Interviewer: Which surface of the copper-sensing repressor CsoR, from Bacilli, does this 67-residue minibinder cover?

Target: MEKHNEHKTLNHKSSKEKDQITNRLKRIEGQVRGIQNMVENDRYCVDILVQISAVQAAMKNVALHLLEDHAHHCVADAIKSGDGEQAISELLDVFKKFTKS

Starting binder: PSRKDILIMQALEELITMIRLHARIQGLRINGDDSDTERRIAEAERLAEEAERRFADLKRRIEAENQ

Predicted complex (target, then binder):
Amino acid sequence: MEKHNEHKTLNHKSSKEKDQITNRLKRIEGQVRGIQNMVENDRYCVDILVQISAVQAAMKNVALHLLEDHAHHCVADAIKSGDGEQAISELLDVFKKFTKS
Amino acid sequence: PSRKDILIMQALEELITMIRLHARIQGLRINGDDSDTERRIAEAERLAEEAERRFADLKRRIEAENQ
């Protein structure tokens, strides 16, 4: 009788969204471990800096995916409550932090 | 729905478009290293700027409805 386990994974968007984000973070963790090894092995500084830049881009990408998922919930909540101007302000504030504008 | 409500929903859609385009740009930076990649980044940047201009206009129109 394992029907409830199938329901939990198939019907929840947050579980699928969580898996996508955690997989991206796991890749970033591996990239950071690689940078640590490069430093400990005295790798060329420019090669290390290139890898740091890649990690920065990957983290920004994770942040923007989280923000997109949140924005969809903000739209749904604004429709229900009619508080759309607050949703705009919140989304814009966070968006600016991740786009350096 | 009121005119203001319509403008708000349009502004939220433009914000989502801007977010999606910036995520695409970062994804291309992570994975790309060829001439197609640079062209695709420039196109996404242009589209994001257009969405930002439409958003700014919508925000001004929403504020006018508050008057």

Designer: A largely helical face, with hydrophobic V75, I88, L91, L92 and F95 flanked by acidic E68 and E85. The binder's first helix makes most contacts. Structures and outcomes here are computed: a prediction model's interface score judges each design, with no assay involved.

Interviewer: I'll name binder mutations, and you name their partners on the target. What about D5→Q?

Designer: D5 has no stable partner. The design is superior by the score and becomes the parent. Q5 rests against G82, and removing a negative charge near this acidic loop probably helps.

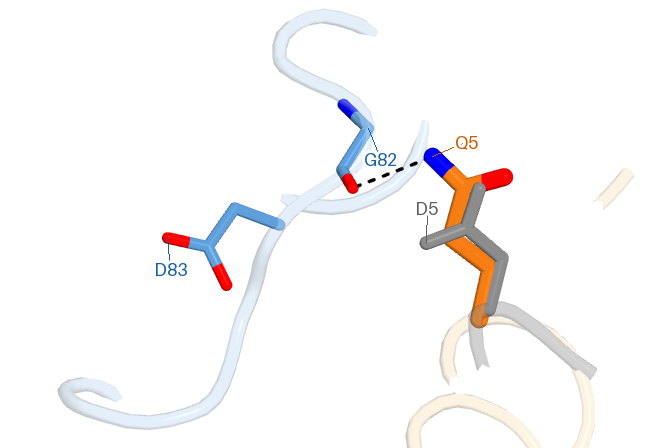
D5→Q beside target G82 and D83, with the old side chain gray, the new one orange and target residues blue. The close-ups each come from a single predicted structure, whose polar contacts are dashed; the discussion ignores those that don't recur across predictions.

Interviewer: And I8→E?

Designer: I8 lies against G84 and I88. The mutation is predicted to impair binding, so the parent stays. E8 keeps both partners and hydrogen-bonds to the G84 backbone, but nearby D83 and E85 may repel it.

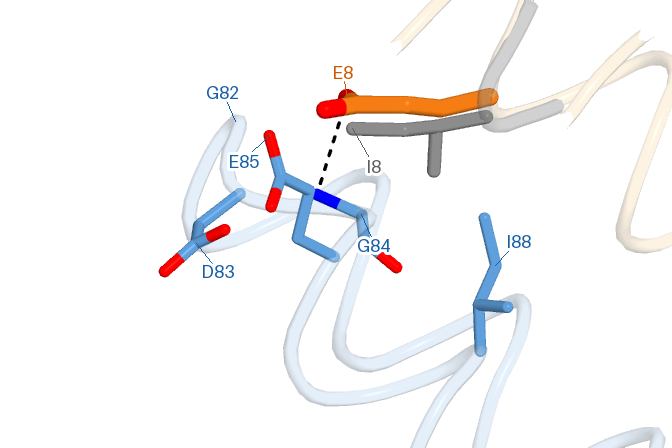
I8→E with target G82, D83, G84, E85 and I88.

Interviewer: What does G27→E do?

Designer: G27 only grazes N61. The score is essentially unchanged, and the glycine stays. E27 forms a salt bridge with target R24, perhaps too exposed to add much.

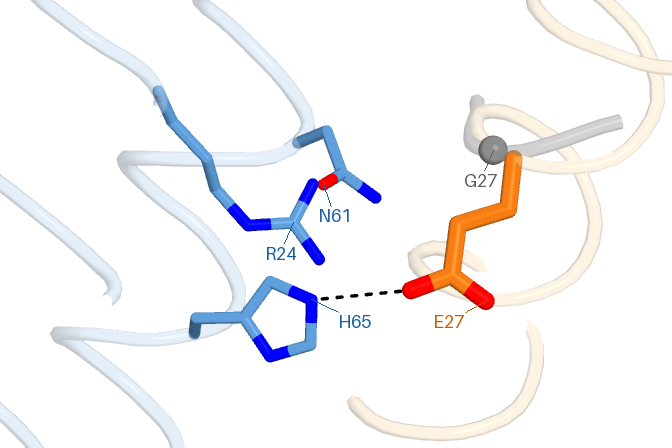
G27→E with target R24, N61 and H65.

Interviewer: How about I8→E + L12→R + A23→K?

Designer: I8 contacts G84 and I88, L12 contacts V75 and I88, and A23 touches L64 and makes a backbone hydrogen bond to N61. Together they are predicted to improve binding, giving a new parent. E8 hydrogen-bonds to the E85 backbone, R12 to the backbones of A71 and H72, and K23 pairs with E68. Since E8 alone is unfavorable, the added positive residues plausibly compensate, though their shares are unknown.

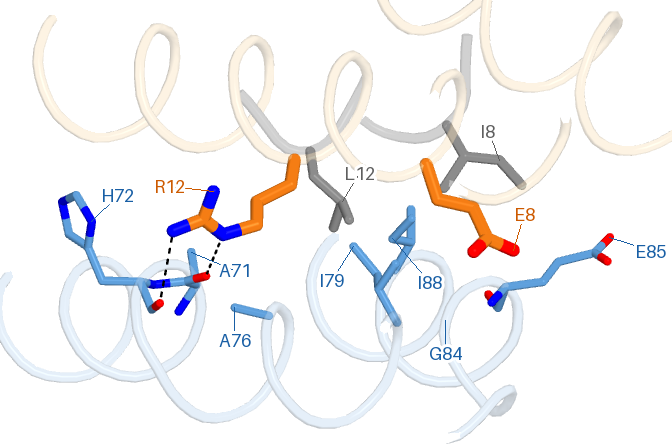
L12→R and I8→E with target A71, H72, A76, I79, G84, E85 and I88.

Interviewer: What happens with I19→L?

Designer: I19 nestles against L67, E68 and F95. Leucine is inferior by the score and is dropped. It keeps those partners, while binder L15 loses L92. The different branching may disturb the local fit.

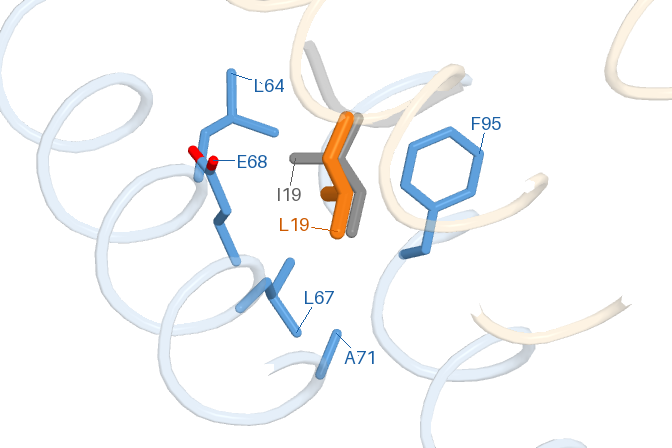
I19→L with target L64, L67, E68, A71 and F95.

Interviewer: And R12→I + L15→W + I16→T?

Designer: R12 spans A71, H72, V75, A76 and I79, L15 meets L91 and L92, and I16 meets A71 and H72. This set is predicted to impair binding severely and is discarded. The model cannot place the binder reliably, so contacts offer no explanation. Crowding by tryptophan is one guess.

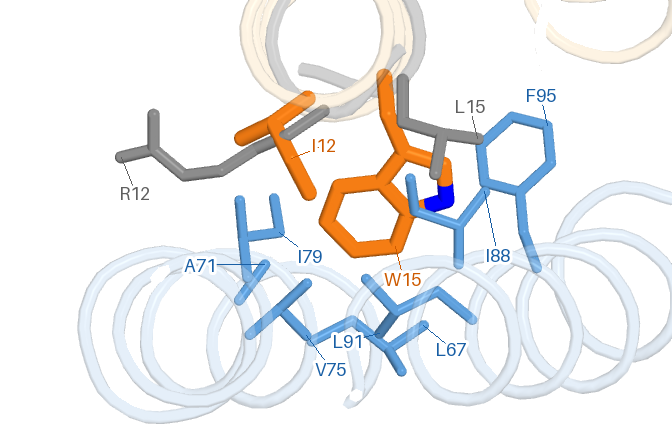
R12→I and L15→W with target L67, A71, V75, I79, I88, L91 and F95.

Interviewer: What of R12→I + M18→A + I62→N?

Designer: Besides R12's contacts, this involves M18 on F95 and second-helix I62 on E85. The design is far inferior by the score, so the parent stands. I12 touches C74, V75 and I88 without arginine's hydrogen bonds, A18 offers F95 less surface, and N62 hardly reaches E85. These losses may add up.

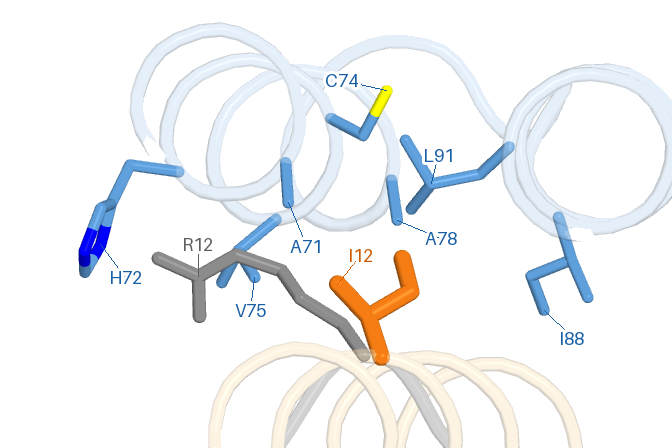
R12→I with target A71, H72, C74, V75, A78, I88 and L91.

Interviewer: Suppose we take M18→I alone?

Designer: M18 leans on F95. The score hardly moves, and methionine remains. I18 also contacts F95, suggesting that either hydrophobic side chain serves.

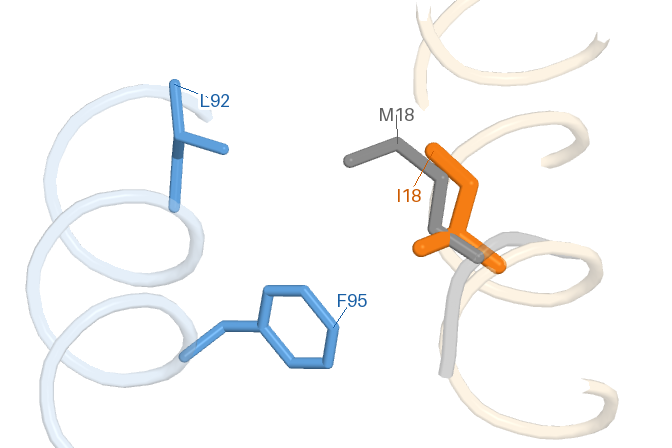
M18→I with target L92 and F95.

Interviewer: How does R12→L + Q26→A + I30→A fare?

Designer: R12 hydrogen-bonds to the A71 and H72 backbones, Q26 touches K60, and I30 touches A57. The combination is superior by the score and takes over as parent. The restored L12 sits against V75, A87 and I88, A26 against K60 and N61, and A30 against A57 and A58. Binder K23 adds H65 and a backbone hydrogen bond to N61. Smaller side chains may let the helix settle closer, but no mutation is isolated.

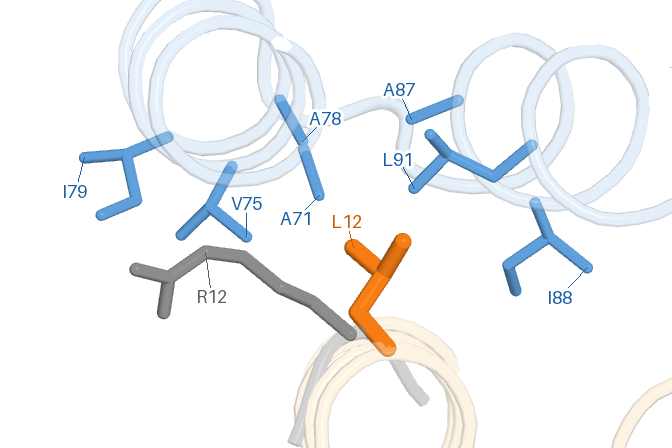
R12→L with target A71, V75, A78, I79, A87, I88 and L91.

Interviewer: And L12→M + K23→P + I62→V?

Designer: L12 contacts V75, A87 and I88, K23 contacts N61, L64, H65 and E68, and I62 contacts E85. Predicted binding is greatly impaired, and none is kept. M12 retains only V75 and P23 only L64, while V62 still meets E85. Proline removes the salt bridge and may distort the helix, which would fit binder A26 losing both its partners.

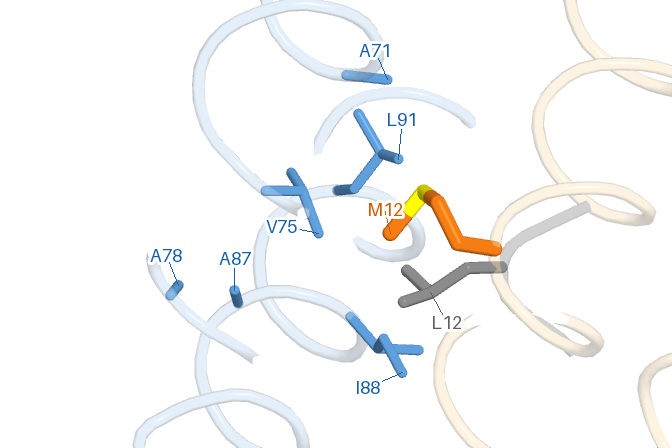
L12→M with target A71, V75, A78, A87, I88 and L91.

Interviewer: What about Q5→L + L15→I + A30→L?

Designer: Q5 now hydrogen-bonds to the G82 backbone, L15 lies on L91 and L92, and A30 on A57 and A58. By the score this is much inferior, leaving the parent in place. L5 touches G82 and D83 without that bond, I15 trades L92 for I88, and L30 keeps its partners. Altered packing at 15 or bulk at 30 could be responsible.

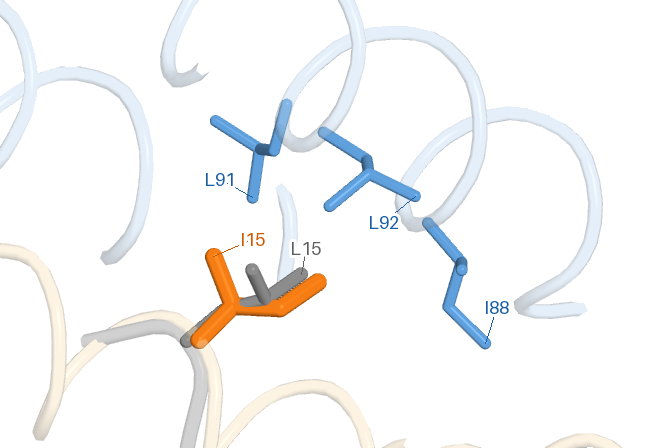
L15→I with target I88, L91 and L92.

Interviewer: Take A30→L + N31→D + I62→F.

Designer: A30 sits on A57 and A58, N31 brushes R27, and I62 meets E85. These are predicted to impair binding and are not adopted. L30 swaps A58 for A54, D31 finds no lasting partner, and F62 adds I88. The larger side chains may fit poorly, though the contacts don't settle it.

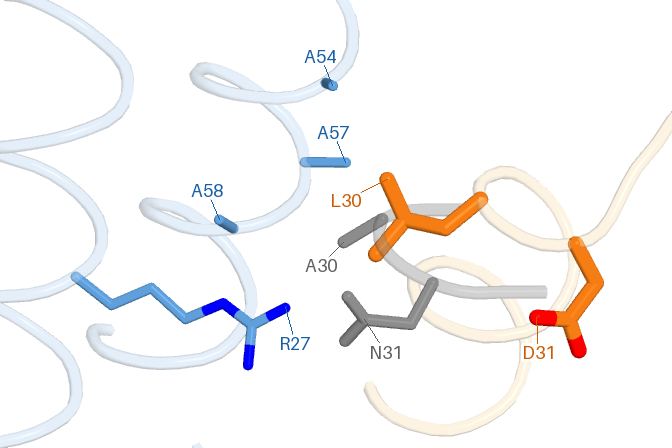
A30→L and N31→D with target R27, A54, A57 and A58.

Interviewer: What does Q5→S do?

Designer: Q5 touches G82 and bonds to its backbone. The design is level with the parent, which stays. S5 scarcely reaches G82, so that bond seems dispensable. The earlier gain here more likely reflects removing aspartate.

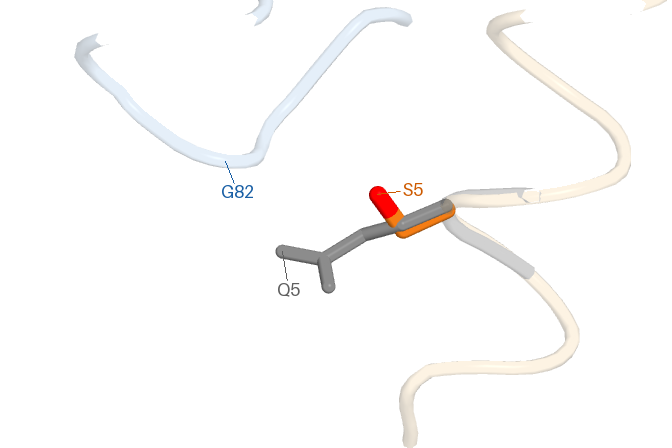
Q5→S beside target G82.

Interviewer: And L12→S + H22→N + F55→Y?

Designer: L12 rests on V75, A87 and I88, H22 on F95 and T99, and F55 on I88 and L92. The score shows no real difference, so the parent continues. N22 and Y55 preserve their partners, while S12 only skims V75, I79 and I88. A large side chain at 12 appears optional in this combination.

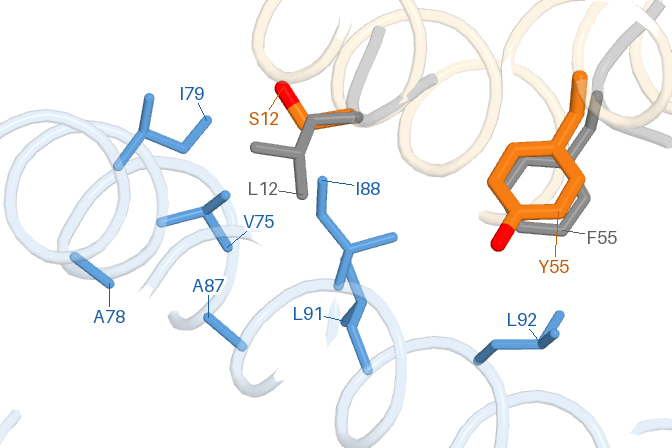
L12→S and F55→Y with target V75, A78, I79, A87, I88, L91 and L92.

Interviewer: How about I19→F + R20→K + A30→S?

Designer: I19 contacts L67, E68 and F95, R20 forms a salt bridge with E68, and A30 contacts A57 and A58. The prediction is for sharply impaired binding, and the set is dropped. F19 gives up L67 and E68 for L91, K20 loses the bridge, and S30 keeps only A57. A weaker hold around E68 is a likely cause.

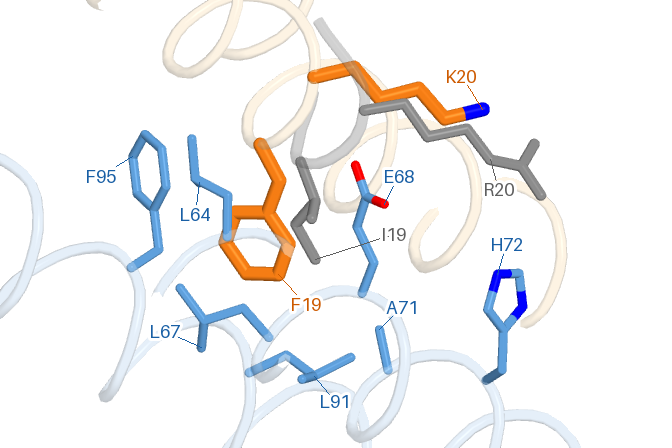
I19→F and R20→K with target L64, L67, E68, A71, H72, L91 and F95.

Interviewer: What happens with E8→L + L12→F + K23→A?

Designer: E8 touches I88 and bonds to the G84 backbone, L12 meets V75, A87 and I88, and K23 bridges to E68. The design scores about the same and is not carried forward. F12 extends to C74, A78, G84 and L91, L8 touches only E85, and A23 keeps just its N61 backbone bond. Broader packing may offset the lost polar contacts.

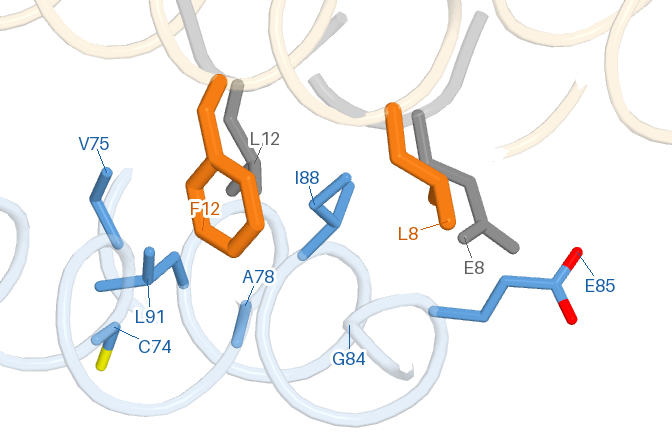
L12→F and E8→L with target C74, V75, A78, G84, E85, I88 and L91.

Interviewer: Which design is best overall?

Designer: The one carrying D5→Q + I8→E + A23→K + Q26→A + I30→A. It is far superior to the start by the score, with a confidently predicted interface.

Final binder: PSRKQILEMQALEELITMIRLHKRIAGLRANGDDSDTERRIAEAERLAEEAERRFADLKRRIEAENQ

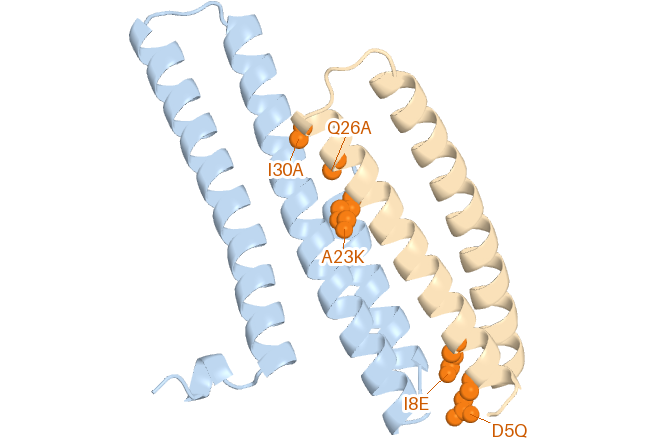
The final complex, target pale blue and binder pale orange, with side chains that differ from the start as orange spheres.

Interviewer: What does this target want from a binder?

Designer: The predictions favor a hydrophobic center: binder L15 on target L91 and L92, isoleucine at 19 on L67 and F95, methionine or isoleucine at 18, and an aromatic at 55 on I88 and L92. Around it they favor binder R20 and K23 facing target E68, a neutral polar residue at 5, and alanines at 26 and 30. Position 12 accepts varied side chains, depending on accompanying mutations.

They disfavor aspartate at 5, glutamate introduced alone at 8, and leucine at 19. Proline at 23, leucine at 30, and replacements for L15, R20 or I62 also look risky, though that evidence comes only from combined mutations.